User: How does this 69-residue minibinder sit on thioredoxin from Paracandidimonas soli?

Target: MPFFDATERTDRLSLHLTQHPGSPIVACYCAAWCNTCAGYRKDFERLSQDWPDHAFVWIDIEERPELLGDEDIENFPTLLLQNADKTLFFGILQPHIQHLQGLLQRGEALAPVSSAPRLRDWLSEA

Starting binder: GPLEPLTAKEIAELRNNDPRWFRRKVNKVLEELEEEGKEITVESIRAKFAGSHALREVFDKFLKKVRSQ

In silico complex, binder last:
């Protein structure tokens, strides 16, 4: 399953989504200075192996603030789950990977969210 | 102590403390405390950050830097 670190480059991720337009995005907004983020990243990368149809994306908000857009976050980790059409989740999770796994298992049963980063749009235009 | 007001110098340093994410949050908190008529103290700032481990971590590092020197 592709894991993408968006810190230095987004071209591989954008190409992947062009080649796989139905792939849901699982993005984690974090920061390198945050110790909780370092531990969570390992679990996030590991989980991506269990979800081969999803693009797992790691975003450092200090290096790539444009990928968060105008949204504001209060704590880390903050997760974004988007399928091709809708945002299914945007919010803070406790830094225990089982919470993210639970969200992914619910999938499209989650109620859509109207206020979230337009990450898929950004990636399609970059 | 935690109930004493931060000095003007400490407040100026706090408003400019890295990272950028923290600066935006702390400046909003300082504006909120002023609007509420509350003193800017370690305790009043920590109360505003109670829901975020990330904000508390950065603030505690800041205090160690400016008050241990």
């Amino acid at each position: 399953m592709p894991f993408f670190d968006a810190t230095e480059r987004t071209d591989r991720l954008s190409l992947h989504l062009t080649q796989h337009p139905g792939s849901p995005i699982v993005a984690c907004y974090c920061a390198a200075w945050c110790n909780t983020c370092a531990g969570y990243r390992k679990d996030f990368e590991r989980l991506s192996q269990d979800w081969p149809d999803h693009a797992f994306v790691w975003i450092d908000i200090e290096e790539r603030p444009e990928l968060l857009g105008d949204e504001d976050i209060e704590n880390f980790p903050t997760l974004l789950l988007q399928n091709a059409d809708k945002t299914l989740f945007f919010g803070i999770l406790q830094p225990h990977i089982q919470h993210l796994q639970g969200l992914l298992q619910r999938g499209e049963a989650l109620a859509p969210v109207s206020s979230a980063p337009r990450l898929r749009d950004w990636l399609s235009e970059a | 102590g935690p109930l004493e007001p931060l000095t003007a110098k400490e407040i100026a340093e706090l408003r400019n403390n890295d990272p950028r994410w923290f600066r935006r949050k702390v400046n909003k908190v300082l504006e909120e405390l002023e609007e509420e008529g509350k003193e800017i103290t370690v305790e009043s700032i920590r109360a505003k950050f109670a829901g975020s481990h990330a904000l508390r971590e950065v603030f505690d590092k800041f205090l160690k830097k400016v008050r241990s020197q």

Model: Mostly against the target's loops. From binder helix 2, W21 packs against target W33, I61, E74 and F76, while K25 pairs with acidic side chains. Binder S52, along with H53 and A54 in helix 4, hydrogen-bonds to target N75. All structures and binding changes here are computed predictions, not observations.

User: The first trial makes R20S and L55A. R20 in helix 2 hydrogen-bonds to target E62's backbone, and L55 in helix 4 grazes target E74. Gain, loss or neutral?

Model: Neutral, as predicted, so the starting design remains the current lead. S20 hydrogen-bonds to target E62, perhaps replacing arginine's bond, while A55 gives up only a marginal contact.

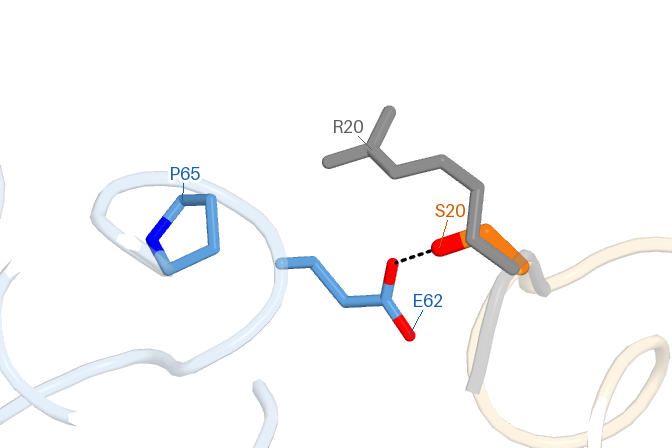
R20S near target E62 and P65, with the old side chain gray, the new one orange and target residues blue. Each close-up shows one of several predicted models, with close polar atoms joined by dashes; some don't hold up in repeat predictions, and the text doesn't count them.

User: Next come W21K, L55K and V58R. W21 lies against target W33 and its neighbours, L55 brushes target E74, and V58 in helix 4 rests on target W33. Does this bind more or less avidly?

Model: Less avidly, the prediction says. The variant cannot be placed reliably, but putting charges against a largely hydrophobic patch is probably costly.

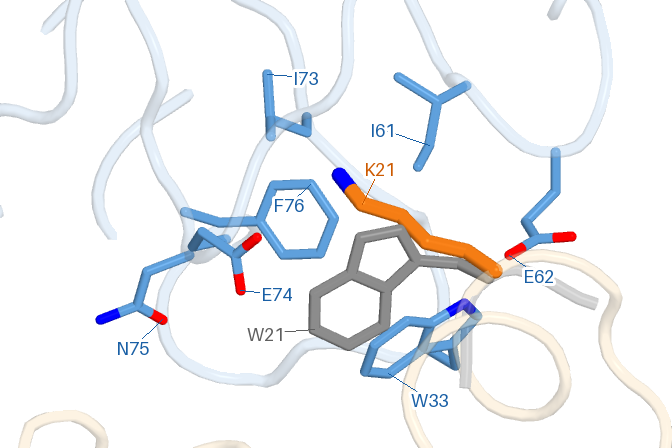
W21K laid onto the earlier pose, near target W33, I61, E74 and F76.

User: Is binding preserved with G51A, L55F and E57F? Loop residue G51 skims target N75, while in helix 4, L55 skims target E74 and E57 target W33 and N35.

Model: No, predicted binding is reduced. The pose is uncertain, so crowding by the phenylalanines is only a guess.

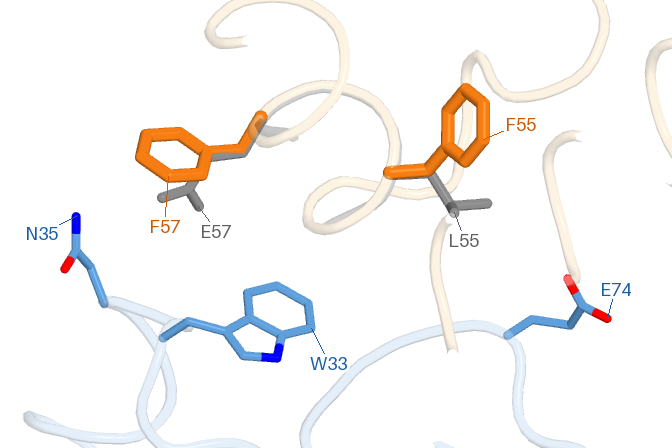
E57F and L55F laid onto the earlier pose, near target W33, N35 and E74.

User: What is the verdict on P19D? This loop proline, just before helix 2, leans on target W33.

Model: Neutral; predicted binding is flat, and the current lead stays. There is no dependable pose to explain why.

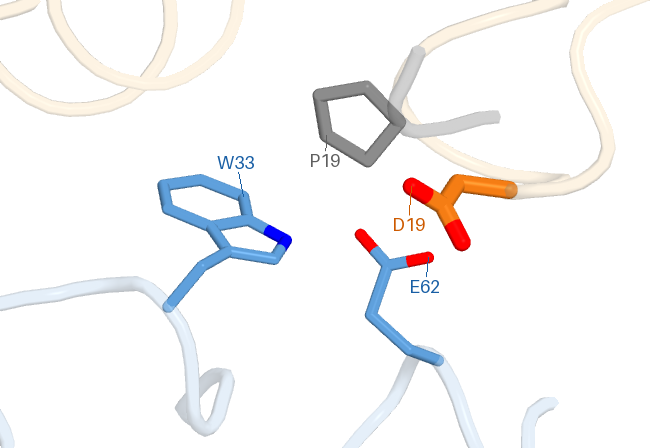
P19D beside target W33 and E62.

User: Is binding lower or higher after P19E, replacing the same proline against target W33?

Model: Predicted to be much higher, and this becomes the current lead. E19 packs against target W33 and E62, despite the latter's like charge. Binder R20 gains hydrogen bonds to target E62 and E63 and packing against P65, though binder K25 stops packing on target E74. Glutamate's longer reach than aspartate may help seat the start of helix 2.

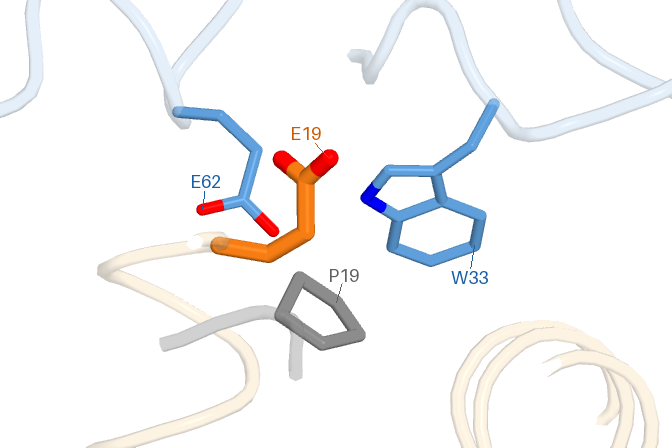
P19E beside target W33 and E62.

User: How would you label G51N with K64A: gain, loss or neutral? G51 just reaches target N75, and K64 in helix 4 has no lasting contact.

Model: A predicted gain, so both join P19E in the current lead. N51's backbone hydrogen-bonds to target N75, while A64 stays out of contact. Replacing flexible glycine may steady the loop, but neither mutation is tested alone.

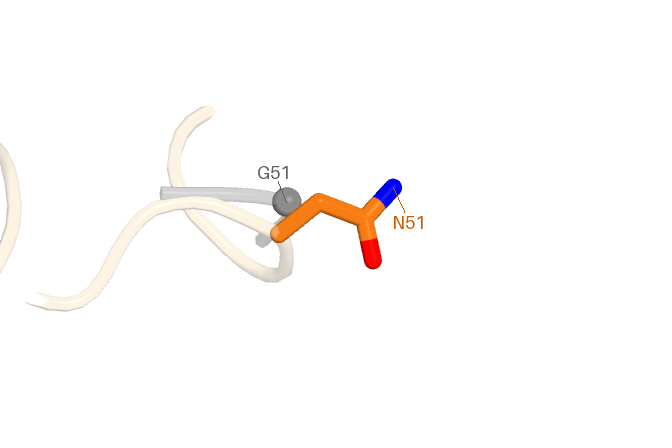
G51N, with no target residue close enough to draw.

User: Do F22L, R24I and V58I make binding tighter or weaker? In helix 2, F22's backbone hydrogen-bonds to target E62 and R24 forms a salt bridge with target D72. V58 touches target W33.

Model: Far weaker in the prediction. I58 still meets target W33, but L22 hardly reaches target E62, I24 loses the bridge, and binder E19 loses its packing. Helix 2 probably loosens.

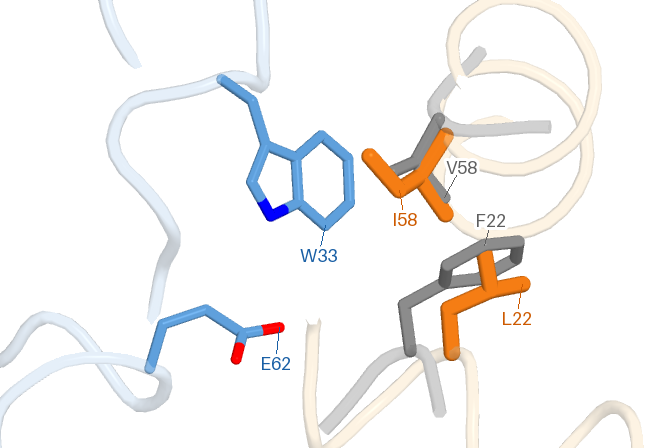
V58I and F22L near target W33 and E62.

User: Does binding hold up with E19D, K25I and N51Q? E19 packs against target W33 and E62, K25 bridges to target D72 and E74 and bonds to I73's backbone, and N51 bonds to target N75.

Model: No, it is predicted to fall sharply. No trustworthy pose emerges, though isoleucine cannot form lysine's salt bridges, which plausibly contributes.

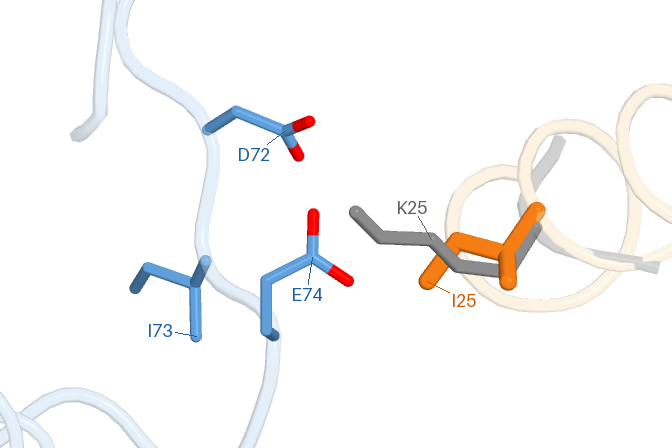
K25I laid onto the earlier pose, near target D72, I73 and E74.

User: How do you judge E19N alone, replacing the glutamate that lies against target W33 and E62?

Model: Strongly unfavourable; computed binding drops steeply. The placement is unclear, but asparagine, short like aspartate, may fail to reproduce glutamate's packing.

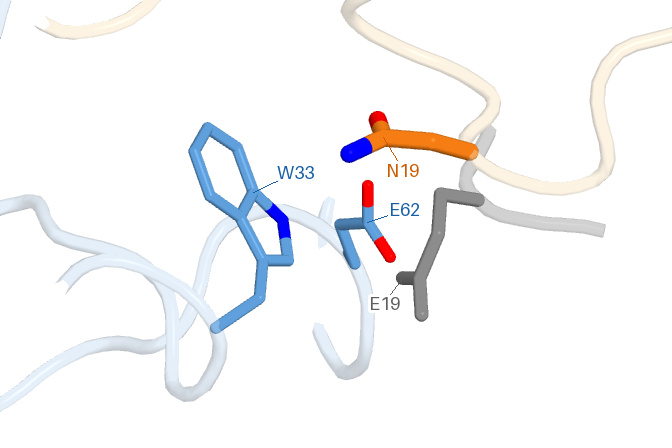
E19N beside target W33 and E62.

User: Does A54T lower or raise binding? A54 nestles against target W33 and F76, with its backbone bonded to target N75.

Model: It lowers predicted binding. T54 keeps those contacts and adds hydrogen bonds to target N75 and F76, but binder S52, H53 and E57 lose packing against target N75, T36 and C34, respectively. The branched side chain may displace its neighbours.

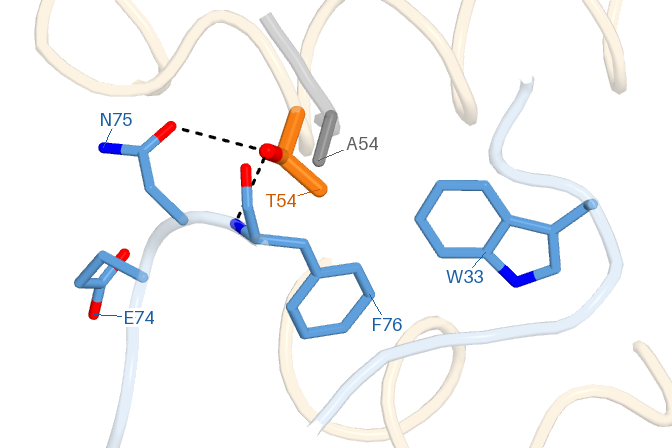
A54T among target W33, E74, N75 and F76.

User: Gain, loss or neutral for E19I, R20F and R24Y? E19 touches target W33 and E62, R20 bonds to target E62 and E63 and rests on P65, and R24 pairs with target D72.

Model: A large predicted loss. I19 and Y24 only graze their old partners, and F20 keeps just its own backbone's bond to target E62. This acidic surface seems poorly suited to bulky, uncharged replacements.

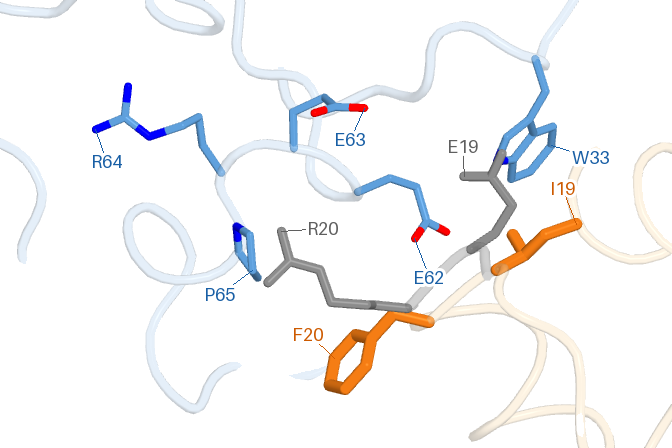
R20F and E19I near target W33, E62, E63 and P65.

User: Is binding more or less avid with E19M and W21H? E19 lies against target W33 and E62. W21 contacts target W33, I61, I73, E74 and F76, with hydrogen bonds to E62 and I73.

Model: Much less avid, as modelled. M19 retains only target W33. H21 keeps the hydrogen bonds but loses target W33, E74 and F76, suggesting that its smaller ring cannot cover the patch.

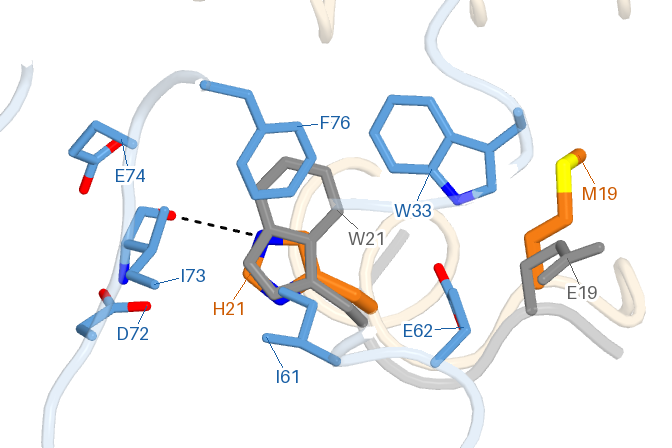
W21H and E19M near target W33, I61, E62, I73 and F76.

User: Is binding maintained with E19T, W21F and E57Q? E19 and W21 have the contacts just described, while E57 packs against target C34 and N35 and hydrogen-bonds to N35.

Model: No, it is expected to be greatly reduced. T19 keeps only target W33. F21 loses target E74 and the bond to I73, probably for lack of tryptophan's ring NH. Q57 trades its bonds to target N35 for one to W33's backbone. Any of these could contribute.

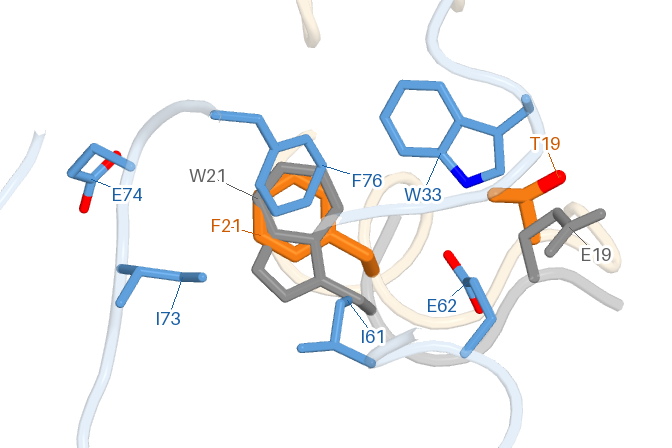
W21F and E19T near target W33, I61, E62, I73 and F76.

User: What verdict do R24K and A54D get? R24 bridges to target D72, and A54 sits against target W33 and F76 and bonds to N75.

Model: Unfavourable; predicted binding goes down. K24 loses the bridge despite its charge, perhaps through shorter reach. D54 keeps its packing and bonds to target F76 instead of N75. As with threonine, binder S52 and H53 lose packing, again suggesting limited room.

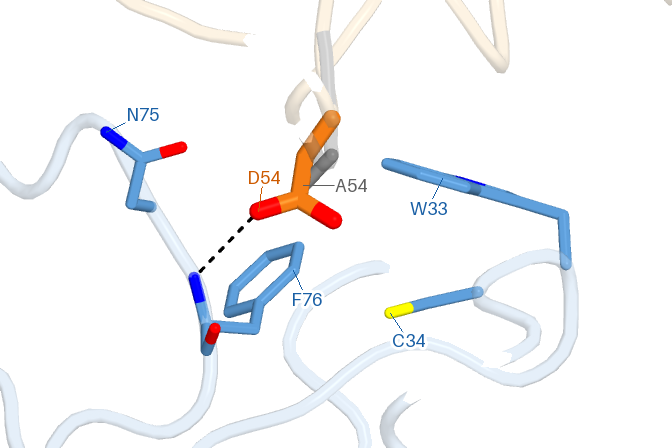
A54D among target W33, C34, N75 and F76.

User: Is binding lower or higher after R24Q and E57D? R24 pairs with target D72, and E57 holds target C34 and N35.

Model: Far lower, by prediction. Neither new residue keeps a stable contact, and binder K61 loses its bond to target N35. Glutamine lacks the charge for a salt bridge, and aspartate is probably too short.

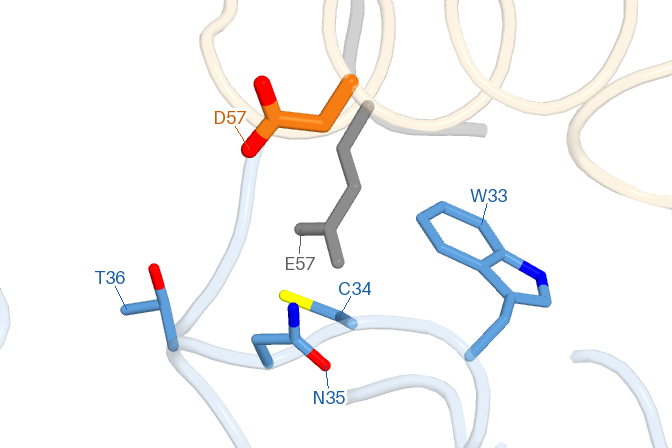
E57D near target W33, C34, N35 and T36.

User: Are A12E, S44T and V58K a gain, a loss or neutral? A12 in helix 1 and S44 in helix 3 make no persistent contact, while V58 rests on target W33.

Model: A predicted gain, and all three enter the current lead. E12 and T44 stay off the interface, K58 still packs against target W33, and binder E19 now lies near the like-charged target E63. Lysine may suit an aromatic ring, but the contacts do not clearly explain the improvement.

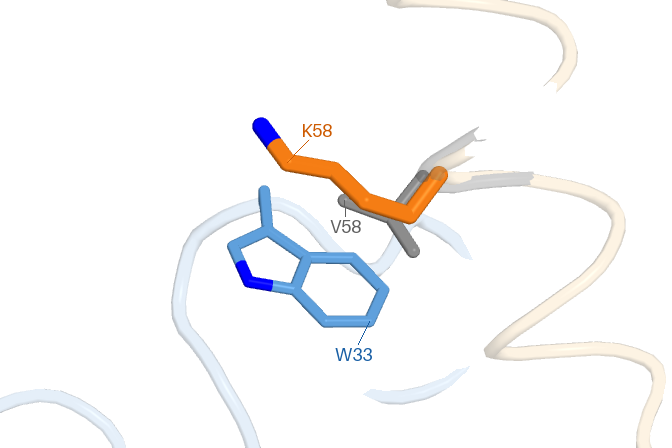
V58K beside target W33.

User: Which design is best overall?

Model: The one carrying A12E, P19E, S44T, G51N, V58K and K64A. It has a confidently modelled interface and is predicted to bind far better than the start.

Final binder: GPLEPLTAKEIEELRNNDERWFRRKVNKVLEELEEEGKEITVETIRAKFANSHALREKFDKFLAKVRSQ

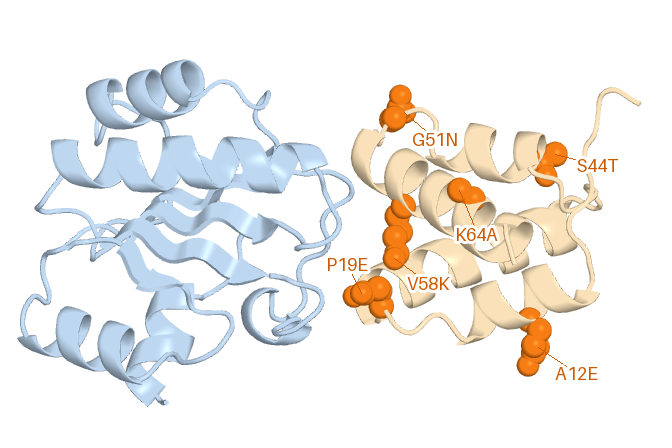
The final complex, with the target pale blue, the binder pale orange and side chains that differ from the start as orange spheres.

User: What does this target want from a binder?

Model: The predictions favour tryptophan at binder position 21, covering the patch around target W33 and F76, and glutamate at 19, the only gain traced to a single mutation. Binder R20, R24 and K25 suit the acidic loops around target E62, D72 and E74. Binder N51, S52, H53 and a small A54 hydrogen-bond to target N75, while binder E57 and K61 reach target N35 and binder K58 lies against target W33.

They disfavour asparagine at binder position 19 and extra bulk at 54, even when it adds hydrogen bonds. Smaller rings at 21, replacements for R24 or K25, and a shorter acid at 57 also look best avoided, though that evidence comes only from combined mutations.